# Mutating a nanobody against a MoaF-like protein

The target was a MoaF-like domain-containing protein from Burkholderiales.

Target sequence: MRADQSISNATQYPIGLAFDVTFKEFSVRLTVLASDRLRFDIAEGPFAKTEEVIVAVSLIRPGVFLVSWVEHSGATVVHVEDFSKGTLYSHATLPGGTFLRMEGAINLVN

Starting nanobody, numbered sequentially along the chain: QVQLVESGGGSVQAGGSLRLSCAASGSISSFRLLAWFRQAPGKGREGVAVIDGIPMYADAVKGRFTISQDNAKNTLYLQMNSLKPEDTAMYYCAATTATTLDTSKGFTGALQYWGQGTQVTVSS

Predicted complex (target, then binder):
């Protein structure tokens, strides 16, 4: 039992962590750069880009974080990142107002 | 009831240009999101360009392709410049009037309307 190694029970947003989220049709790599800063990398599709964003992070419960940001384009993103279940819920509003609801699988990068 | 019909495809040498059109039978200004997709032989359908407030592009086409719409003509366009053999594909326009997209079946699966496609062939 490695209770102290489990991201599934983390109470701090894990600085230095990189993880992939696999959605239907594309994947995103997320890298936690600081307590308030992420980089995301989308390699494919019409939303492809790399961007560093300032994030607001709230702990919902151990291993589950609410993370939100605004992108340079004006797009807004809200995540529920559930490391305990390995599921990420992403709600994004595109610059023209179209609201996307996505659910994906979390895969830790190592 | 909306129909989308693509035109403007054809054969062109590498480095050439084509302009694809997508005519809508209903008012194009009522769509929340408009897009172009393509499918090369043996590959899945991929998003090329999307317009929702601003244009967004796949990396492979940035700087070469331009998505635009003309609401008066009820037409979506894809201007394709500096064409490459790897741009060879069937090109589809797609659209939705929905303000919210549930992407449980992917972004492609959330789009309500699709054209039948127009072939673009780029020879070297």
């Amino acid at each position: 039992m490695r209770a102290d190694q489990s991201i599934s029970n983390a109470t701090q947003y894990p600085i230095g962590l990189a993880f992939d989220v696999t959605f239907k049709e594309f994947s995103v790599r997320l890298t936690v750069l600081a307590s308030d800063r992420l980089r995301f990398d989308i390699a494919e599709g019409p939303f492809a880009k790399t961007e560093e964003v300032i994030v607001a992070v709230s702990l919902i419960r151990p291993g589950v974080f609410l993370v939100s940001w605004v992108e340079h384009s004006g797009a807004t993103v809200v995540h529920v990142e559930d490391f305990s279940k390995g599921t990420l819920y992403s709600h994004a509003t595109l610059p023209g107002g179209t609201f996307l609801r996505m659910e994906g699988a979390i895969n830790l990068v190592n | 009831q909306v129909q989308l019909v693509e035109s403007g495809g054809g054969s062109v040498q590498a480095g050439g240009s084509l302009r694809l059109s997508c005519a809508a039978s209903g008012s194009i200004s009522s769509f929340r999101l408009l897009a172009w997709f393509r499918q090369a032989p043996g590959k899945g359908r991929e998003g090329v360009a999307v317009i929702d407030g601003i244009p967004m592009y796949a990396d492979a086409v940035k700087g070469r392709f331009t998505i635009s719409q003309d609401n008066a003509k009820n037409t979506l366009y894809l201007q394709m410049n500096s064409l490459k053999p790897e741009d060879t594909a069937m090109y589809y326009c797609a659209a939705t009037t929905a303000t919210t997209l549930d992407t449980s079946k992917g972004f492609t699966g959330a789009l309500q309307y699709w054209g039948q496609g127009t072939q673009v062939t780029v020879s070297s």

All structures and binding outcomes here were computed, not measured.

## Mutant 1

In p.Ile54Val/p.Asp102Gln/p.Phe107Met, the original isoleucine had rested on target Pro95, the aspartate had grazed target Arg101, and the phenylalanine had contacted target Phe47 and Glu25. Think of this set as a large downgrade to predicted binding. The starting design remained the current lead. The contacts survived and binder Gln102 settled against target Arg101, leaving the drop unexplained.

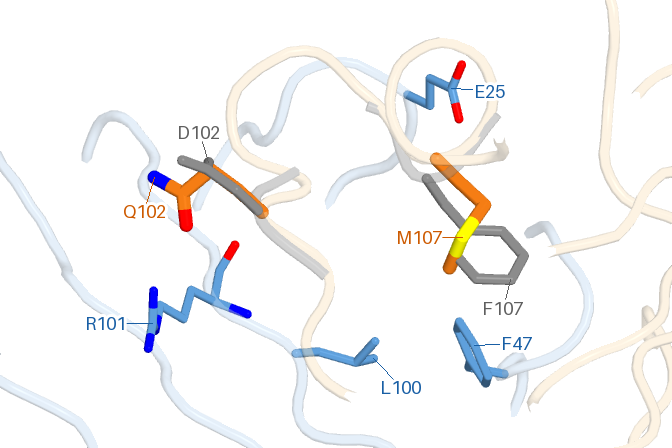
Mutations p.Phe107Met/p.Asp102Gln (old side chains gray, new orange) with target Glu25, Phe47, Leu100 and Arg101 (blue). These views use one predicted model apiece and draw its polar contacts as dashes; the description keeps to bonds found in a majority of the models.

## Mutant 2

Before p.Arg32Asn/p.Ala98Arg/p.Gln112Gly, binder Arg32 hydrogen-bonded to the target's Gly96 backbone, binder Ala98 brushed target Thr98, and binder Gln112 had no lasting contact. What happened to predicted binding was that it went up, making this the current lead. The new asparagine and arginine only skimmed target Thr98 and the glycine stayed clear, so the contacts offered no explanation.

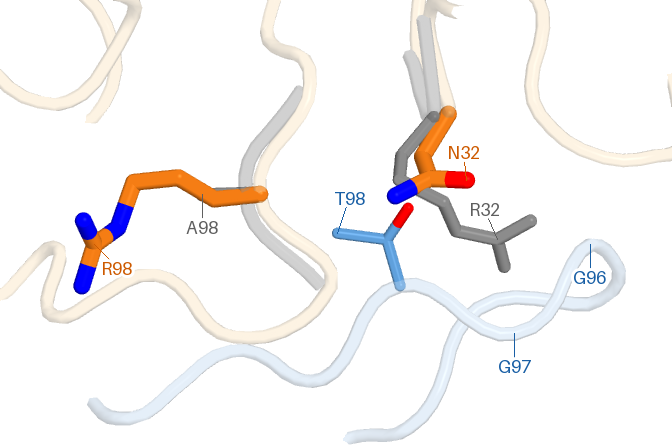
Mutations p.Arg32Asn/p.Ala98Arg with target Gly96, Gly97 and Thr98.

## Mutant 3

The pair p.Ser104Glu/p.Lys105Tyr replaced a serine hydrogen-bonded to the target's Glu103 backbone and a lysine grazing target Lys24. Against the target, this mutant was predicted to perform worse than the current lead. Both new residues made only glancing contacts. Losing the serine's bond may have outweighed gains elsewhere, including a salt bridge from binder Asp102 to target Arg101.

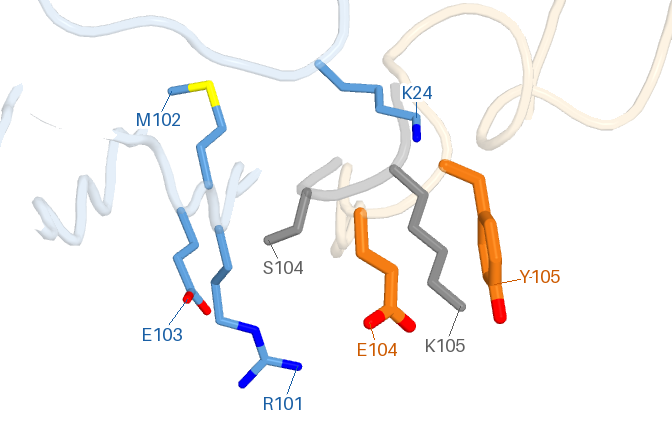
Mutations p.Ser104Glu/p.Lys105Tyr with target Lys24, Arg101, Met102 and Glu103.

## Mutant 4

With p.Asp102Met/p.Lys105Tyr, the outgoing residues had lightly touched target Arg101 and Lys24, respectively. In simulations of the complex, this mutant was predicted to bind far less favorably than the current lead. The methionine lay against target Arg101, while binder Val50 lost target Phe47. Removing a negative charge beside the arginine possibly hurt, though the tyrosine could also have contributed.

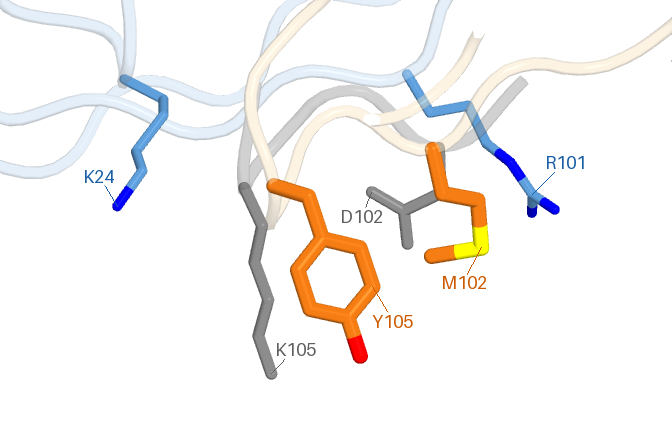
Mutations p.Asp102Met/p.Lys105Tyr with target Lys24 and Arg101.

## Mutant 5

Next came p.Ala58Arg/p.Leu101Phe/p.Lys105Ser. The alanine had sat against target Gly45, the leucine across target Thr98 and Leu100, and the lysine loosely beside target Lys24. Think of these mutations as a downgrade to modelled binding. Binder Phe101 kept the leucine's contacts, and the arginine hydrogen-bonded to the backbone of target Ala43 and Gly45. However, binder Tyr57 lost its backbone bond to target Pro46, suggesting that CDR2 had shifted.

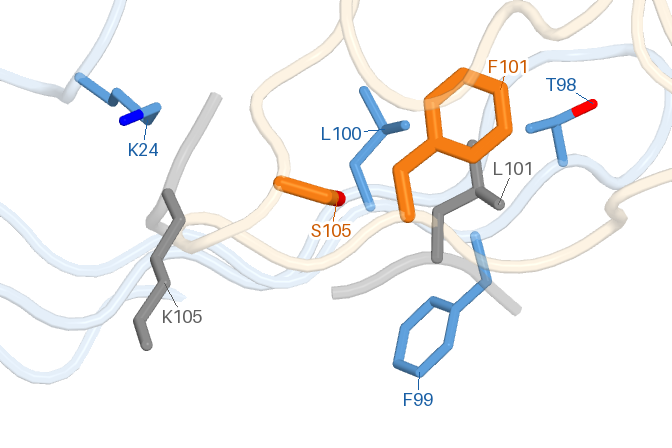
Mutations p.Leu101Phe/p.Lys105Ser with target Lys24, Thr98, Phe99 and Leu100.

## Mutant 6

In p.Ala58Trp/p.Phe107Leu, the alanine on target Gly45 changed along with the phenylalanine on target Phe47. What happened to computed binding was that it fell sharply below the current lead's. The tryptophan covered target Gly45 and Pro46, but the leucine missed target Phe47, and binder Tyr57 again lost its backbone bond. Bulk at binder position 58 probably disturbed the fit against this target loop.

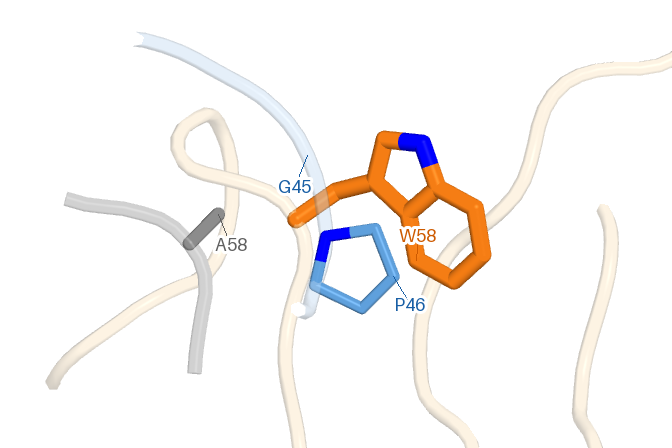
Mutation p.Ala58Trp with target Gly45 and Pro46.

## Mutant 7

The mutations p.Leu33Met/p.Phe107Leu replaced side chains resting on target Thr98 and Phe47, respectively. This mutant performed better than the current lead in the predictions and took its place. Both contacts persisted, and binder Thr108 added packing against target Glu25. Binder Leu107 reached target Phe47 this time, which pointed to the tryptophan as the likelier problem in mutant 6.

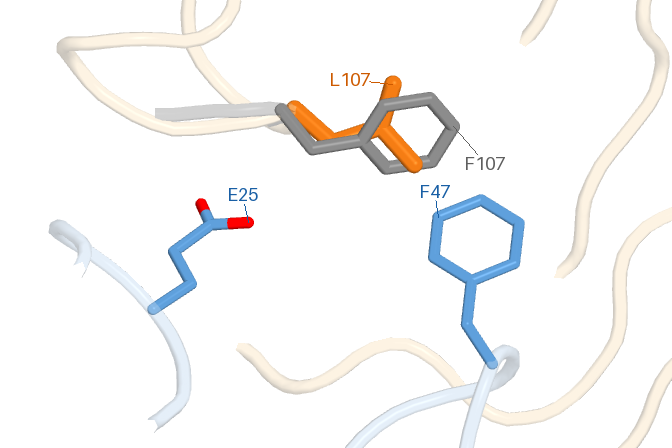
Mutation p.Phe107Leu with target Glu25 and Phe47.

## Mutant 8

Before p.Asp59Leu/p.Leu101Gly/p.Ser104Arg, the aspartate touched target Ala48, the leucine lay along the target strand from Thr98 to Arg101, and the serine bonded to target Glu103. In simulations, this mutant was predicted to bind less favorably than the current lead. The arginine formed a salt bridge with target Glu103, but the glycine lost the leucine's packing and its backbone bond to target Phe99. A flexible residue without a side chain likely loosened the strand pairing.

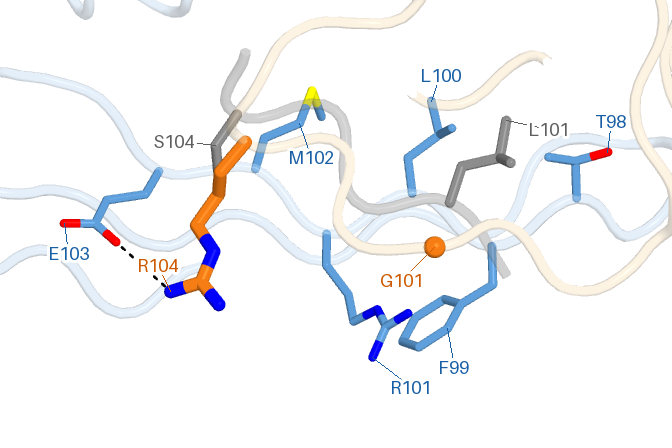
Mutations p.Ser104Arg/p.Leu101Gly with target residues Thr98 through Glu103.

## Mutant 9

The set p.Asp59Pro/p.Leu101Lys/p.Gly106Ile changed the aspartate on target Ala48, the strand-pairing leucine, and a glycine grazing target Lys24 and Glu25. Think of it as a major downgrade to expected binding. The proline added target Glu44 and the isoleucine leaned on target Lys24, but binder positions 99 and 101 lost their backbone bonds to target Phe99. Charged lysine seemed a poor substitute for leucine's hydrophobic packing.

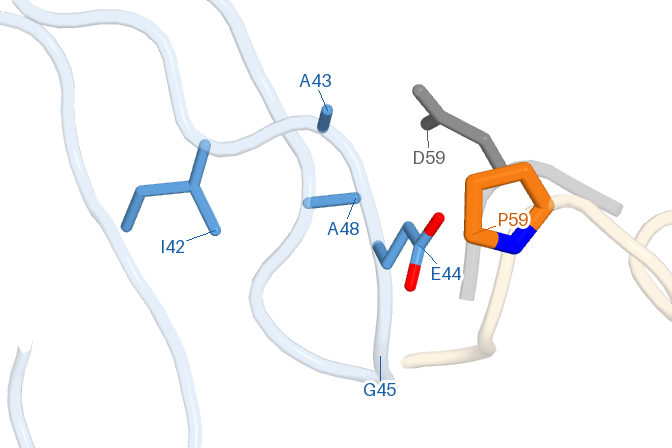
Mutation p.Asp59Pro with target Ala43, Glu44, Gly45 and Ala48.

## Mutant 10

In p.Asp102Glu/p.Gly106Tyr, the aspartate had only brushed target Arg101, and the glycine target Lys24 and Glu25. What happened to predicted binding was that it dropped steeply. The glutamate made a salt bridge with target Arg101 and the tyrosine met target Glu25, but binder Ser104 lost its bond to target Glu103. The CDR3 loop may have needed glycine's small size or backbone freedom.

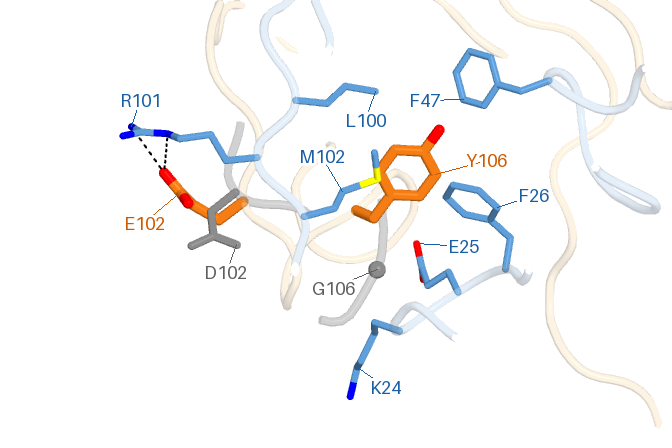
Mutations p.Gly106Tyr/p.Asp102Glu with target residues including Lys24, Glu25 and Arg101.

## Mutant 11

With p.Arg98Met/p.Asp102Gln/p.Thr103Trp, the arginine had skimmed target Thr98 and the aspartate target Arg101, whose backbone the threonine had hydrogen-bonded. Against the target, this mutant was predicted to perform far worse than the current lead. The complex could not be modelled reliably, so its contacts were unknown. Tryptophan disrupting the strand pairing was one possibility.

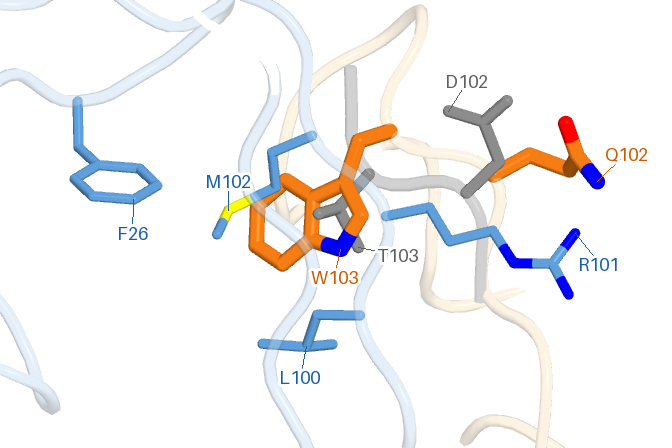
Mutations p.Thr103Trp/p.Asp102Gln with target Phe26, Leu100, Arg101 and Met102.

## Mutant 12

The residues replaced in p.Ile54Thr/p.Thr100Asp/p.Ser104Pro had contacted target Pro95, Phe99 and Glu103, respectively. In the simulated complex, this mutant's computed binding was much less favorable than the current lead's. Binder Asp100 and Asp102 formed salt bridges with target Arg101, but the serine's hydrogen bond vanished and binder Asp52 lost contacts with target Leu94, Gly96 and Gly97. The added charge pairing apparently could not compensate.

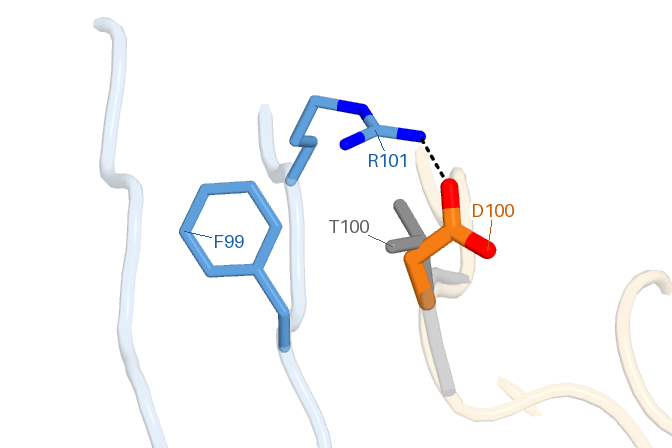
Mutation p.Thr100Asp with target Phe99 and Arg101.

## Mutant 13

Before p.Asp59Leu/p.Asp102Glu/p.Gly109Asp, binder Asp59 rested on target Ala48, binder Asp102 grazed target Arg101, and binder Gly109 had no persistent contact. Think of this combination as an upgrade to predicted binding. It became the current lead.

The leucine spanned target Ala43 and Ala48, a plausible hydrophobic match. The longer glutamate reached target Arg101 for a salt bridge, and the new aspartate brushed target Glu25. The first two mutations had appeared in losing mutants 8 and 10, perhaps masked by their companions, but none was tested alone.

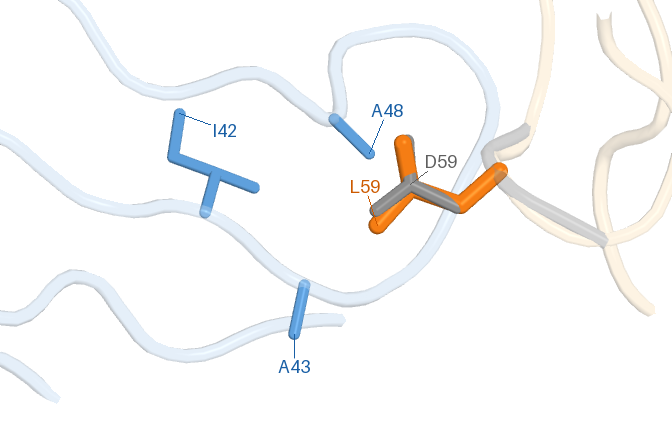
Mutation p.Asp59Leu with target Ile42, Ala43 and Ala48.

## Mutant 14

The pair p.Tyr57Leu/p.Gly106Trp replaced a tyrosine backbone-bonded to target Pro46 and the glycine beside target Lys24 and Glu25. What happened to modelled binding was that it went down substantially. The backbone bond held and the tryptophan lay against target Glu25, but binder Ser104 and Thr108 lost hydrogen bonds to target Glu103 and Glu25. As in mutant 10, a large ring at binder position 106 likely distorted CDR3.

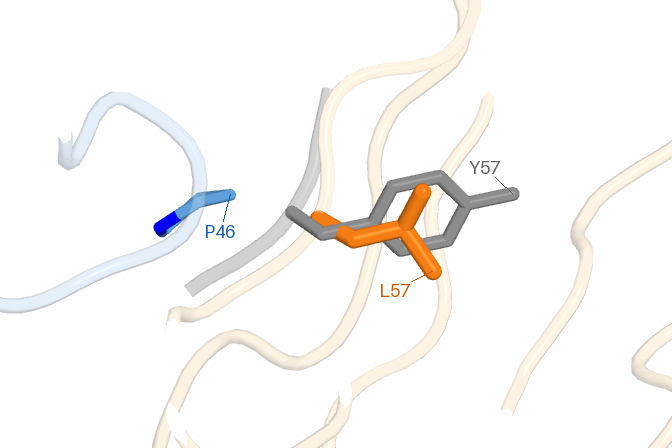
Mutation p.Tyr57Leu with target Pro46.

## Mutant 15

In p.Asn32Tyr/p.Leu101Tyr, the asparagine had lightly touched target Thr98, while the leucine had covered target Thr98 and Leu100. The mutant performed far worse than the current lead in the predictions. Binder Tyr32 made only marginal contact and binder Tyr101 kept the leucine's partners, but binder Thr103 and Ser104 lost hydrogen bonds to the target backbone. The larger ring at binder position 101 may have nudged them away.

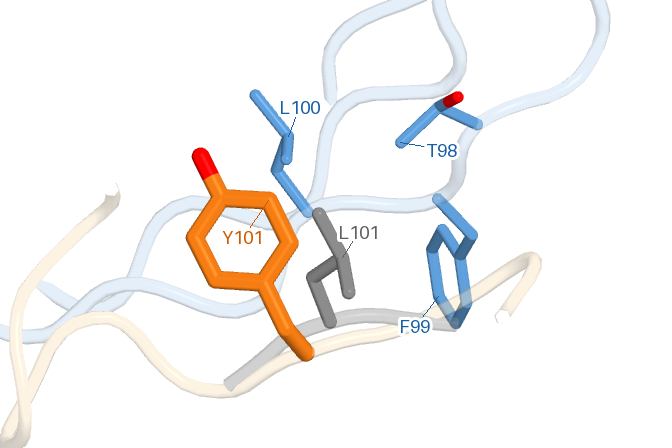
Mutation p.Leu101Tyr with target Thr98, Phe99 and Leu100.

## Mutant 16

With p.Asp52Pro/p.Gly106Ala/p.Thr108Val, the aspartate had hydrogen-bonded to target Gly96, Gly97 and Thr98, the glycine had skimmed target Lys24 and Glu25, and the threonine had bonded to target Glu25. In simulations, this mutant was predicted to bind far less favorably than the current lead. No dependable structure of the complex emerged. Proline and valine lack hydrogen-bonding side chains, which may have cost the binder its polar anchors.

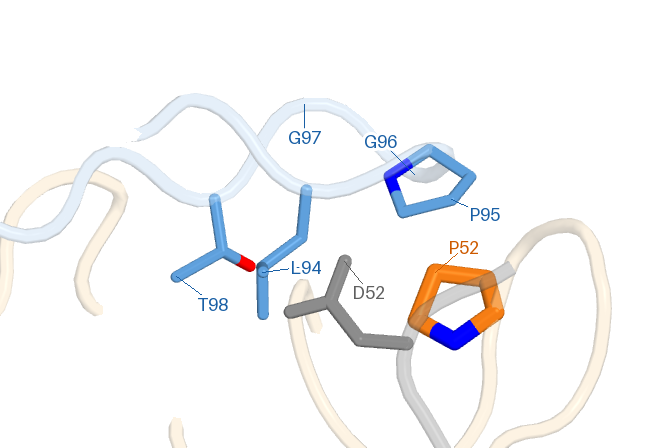
Mutation p.Asp52Pro with target residues Leu94 through Thr98.

## What the predictions favored

The best design was mutant 13, predicted to bind far better than the start. It carried p.Arg32Asn/p.Leu33Met/p.Asp59Leu/p.Ala98Arg/p.Asp102Glu/p.Phe107Leu/p.Gly109Asp/p.Gln112Gly.

Final sequence: QVQLVESGGGSVQAGGSLRLSCAASGSISSFNMLAWFRQAPGKGREGVAVIDGIPMYALAVKGRFTISQDNAKNTLYLQMNSLKPEDTAMYYCAATTRTTLETSKGLTDALGYWGQGTQVTVSS

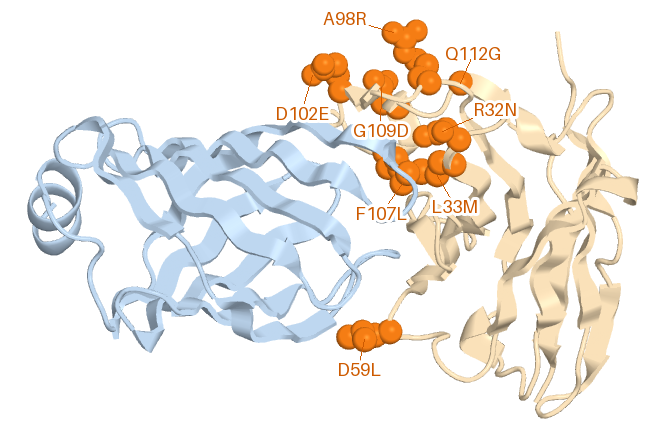
The final complex, with the target pale blue, the binder pale orange and side chains that differ from the start as orange spheres.

Because mutations always came in groups, preferences at single positions remained inferences. The predictions favored a CDR3 whose Thr99, Leu101 and Thr103 paired backbone to backbone with target Phe99 and Arg101, with the medium-sized, aliphatic leucine covering target Thr98 and Leu100. Around that core, they favored acidic binder Glu102 beside target Arg101, small polar binder Ser104 and Thr108 bonding to target Glu103 and Glu25, and hydrophobic binder Leu107 on target Phe47.

In CDR2, they favored binder Asp52 hydrogen-bonding around target Gly96, compact binder Ala58 against target Gly45, and nonpolar binder Ile54, Met56 and Leu59 on target Pro95, Phe47 and Ala48. The changes to avoid were bulk at binder position 58, replacement of binder Leu101 or Gly106, and new salt bridges bought at the expense of hydrogen bonds to the target backbone.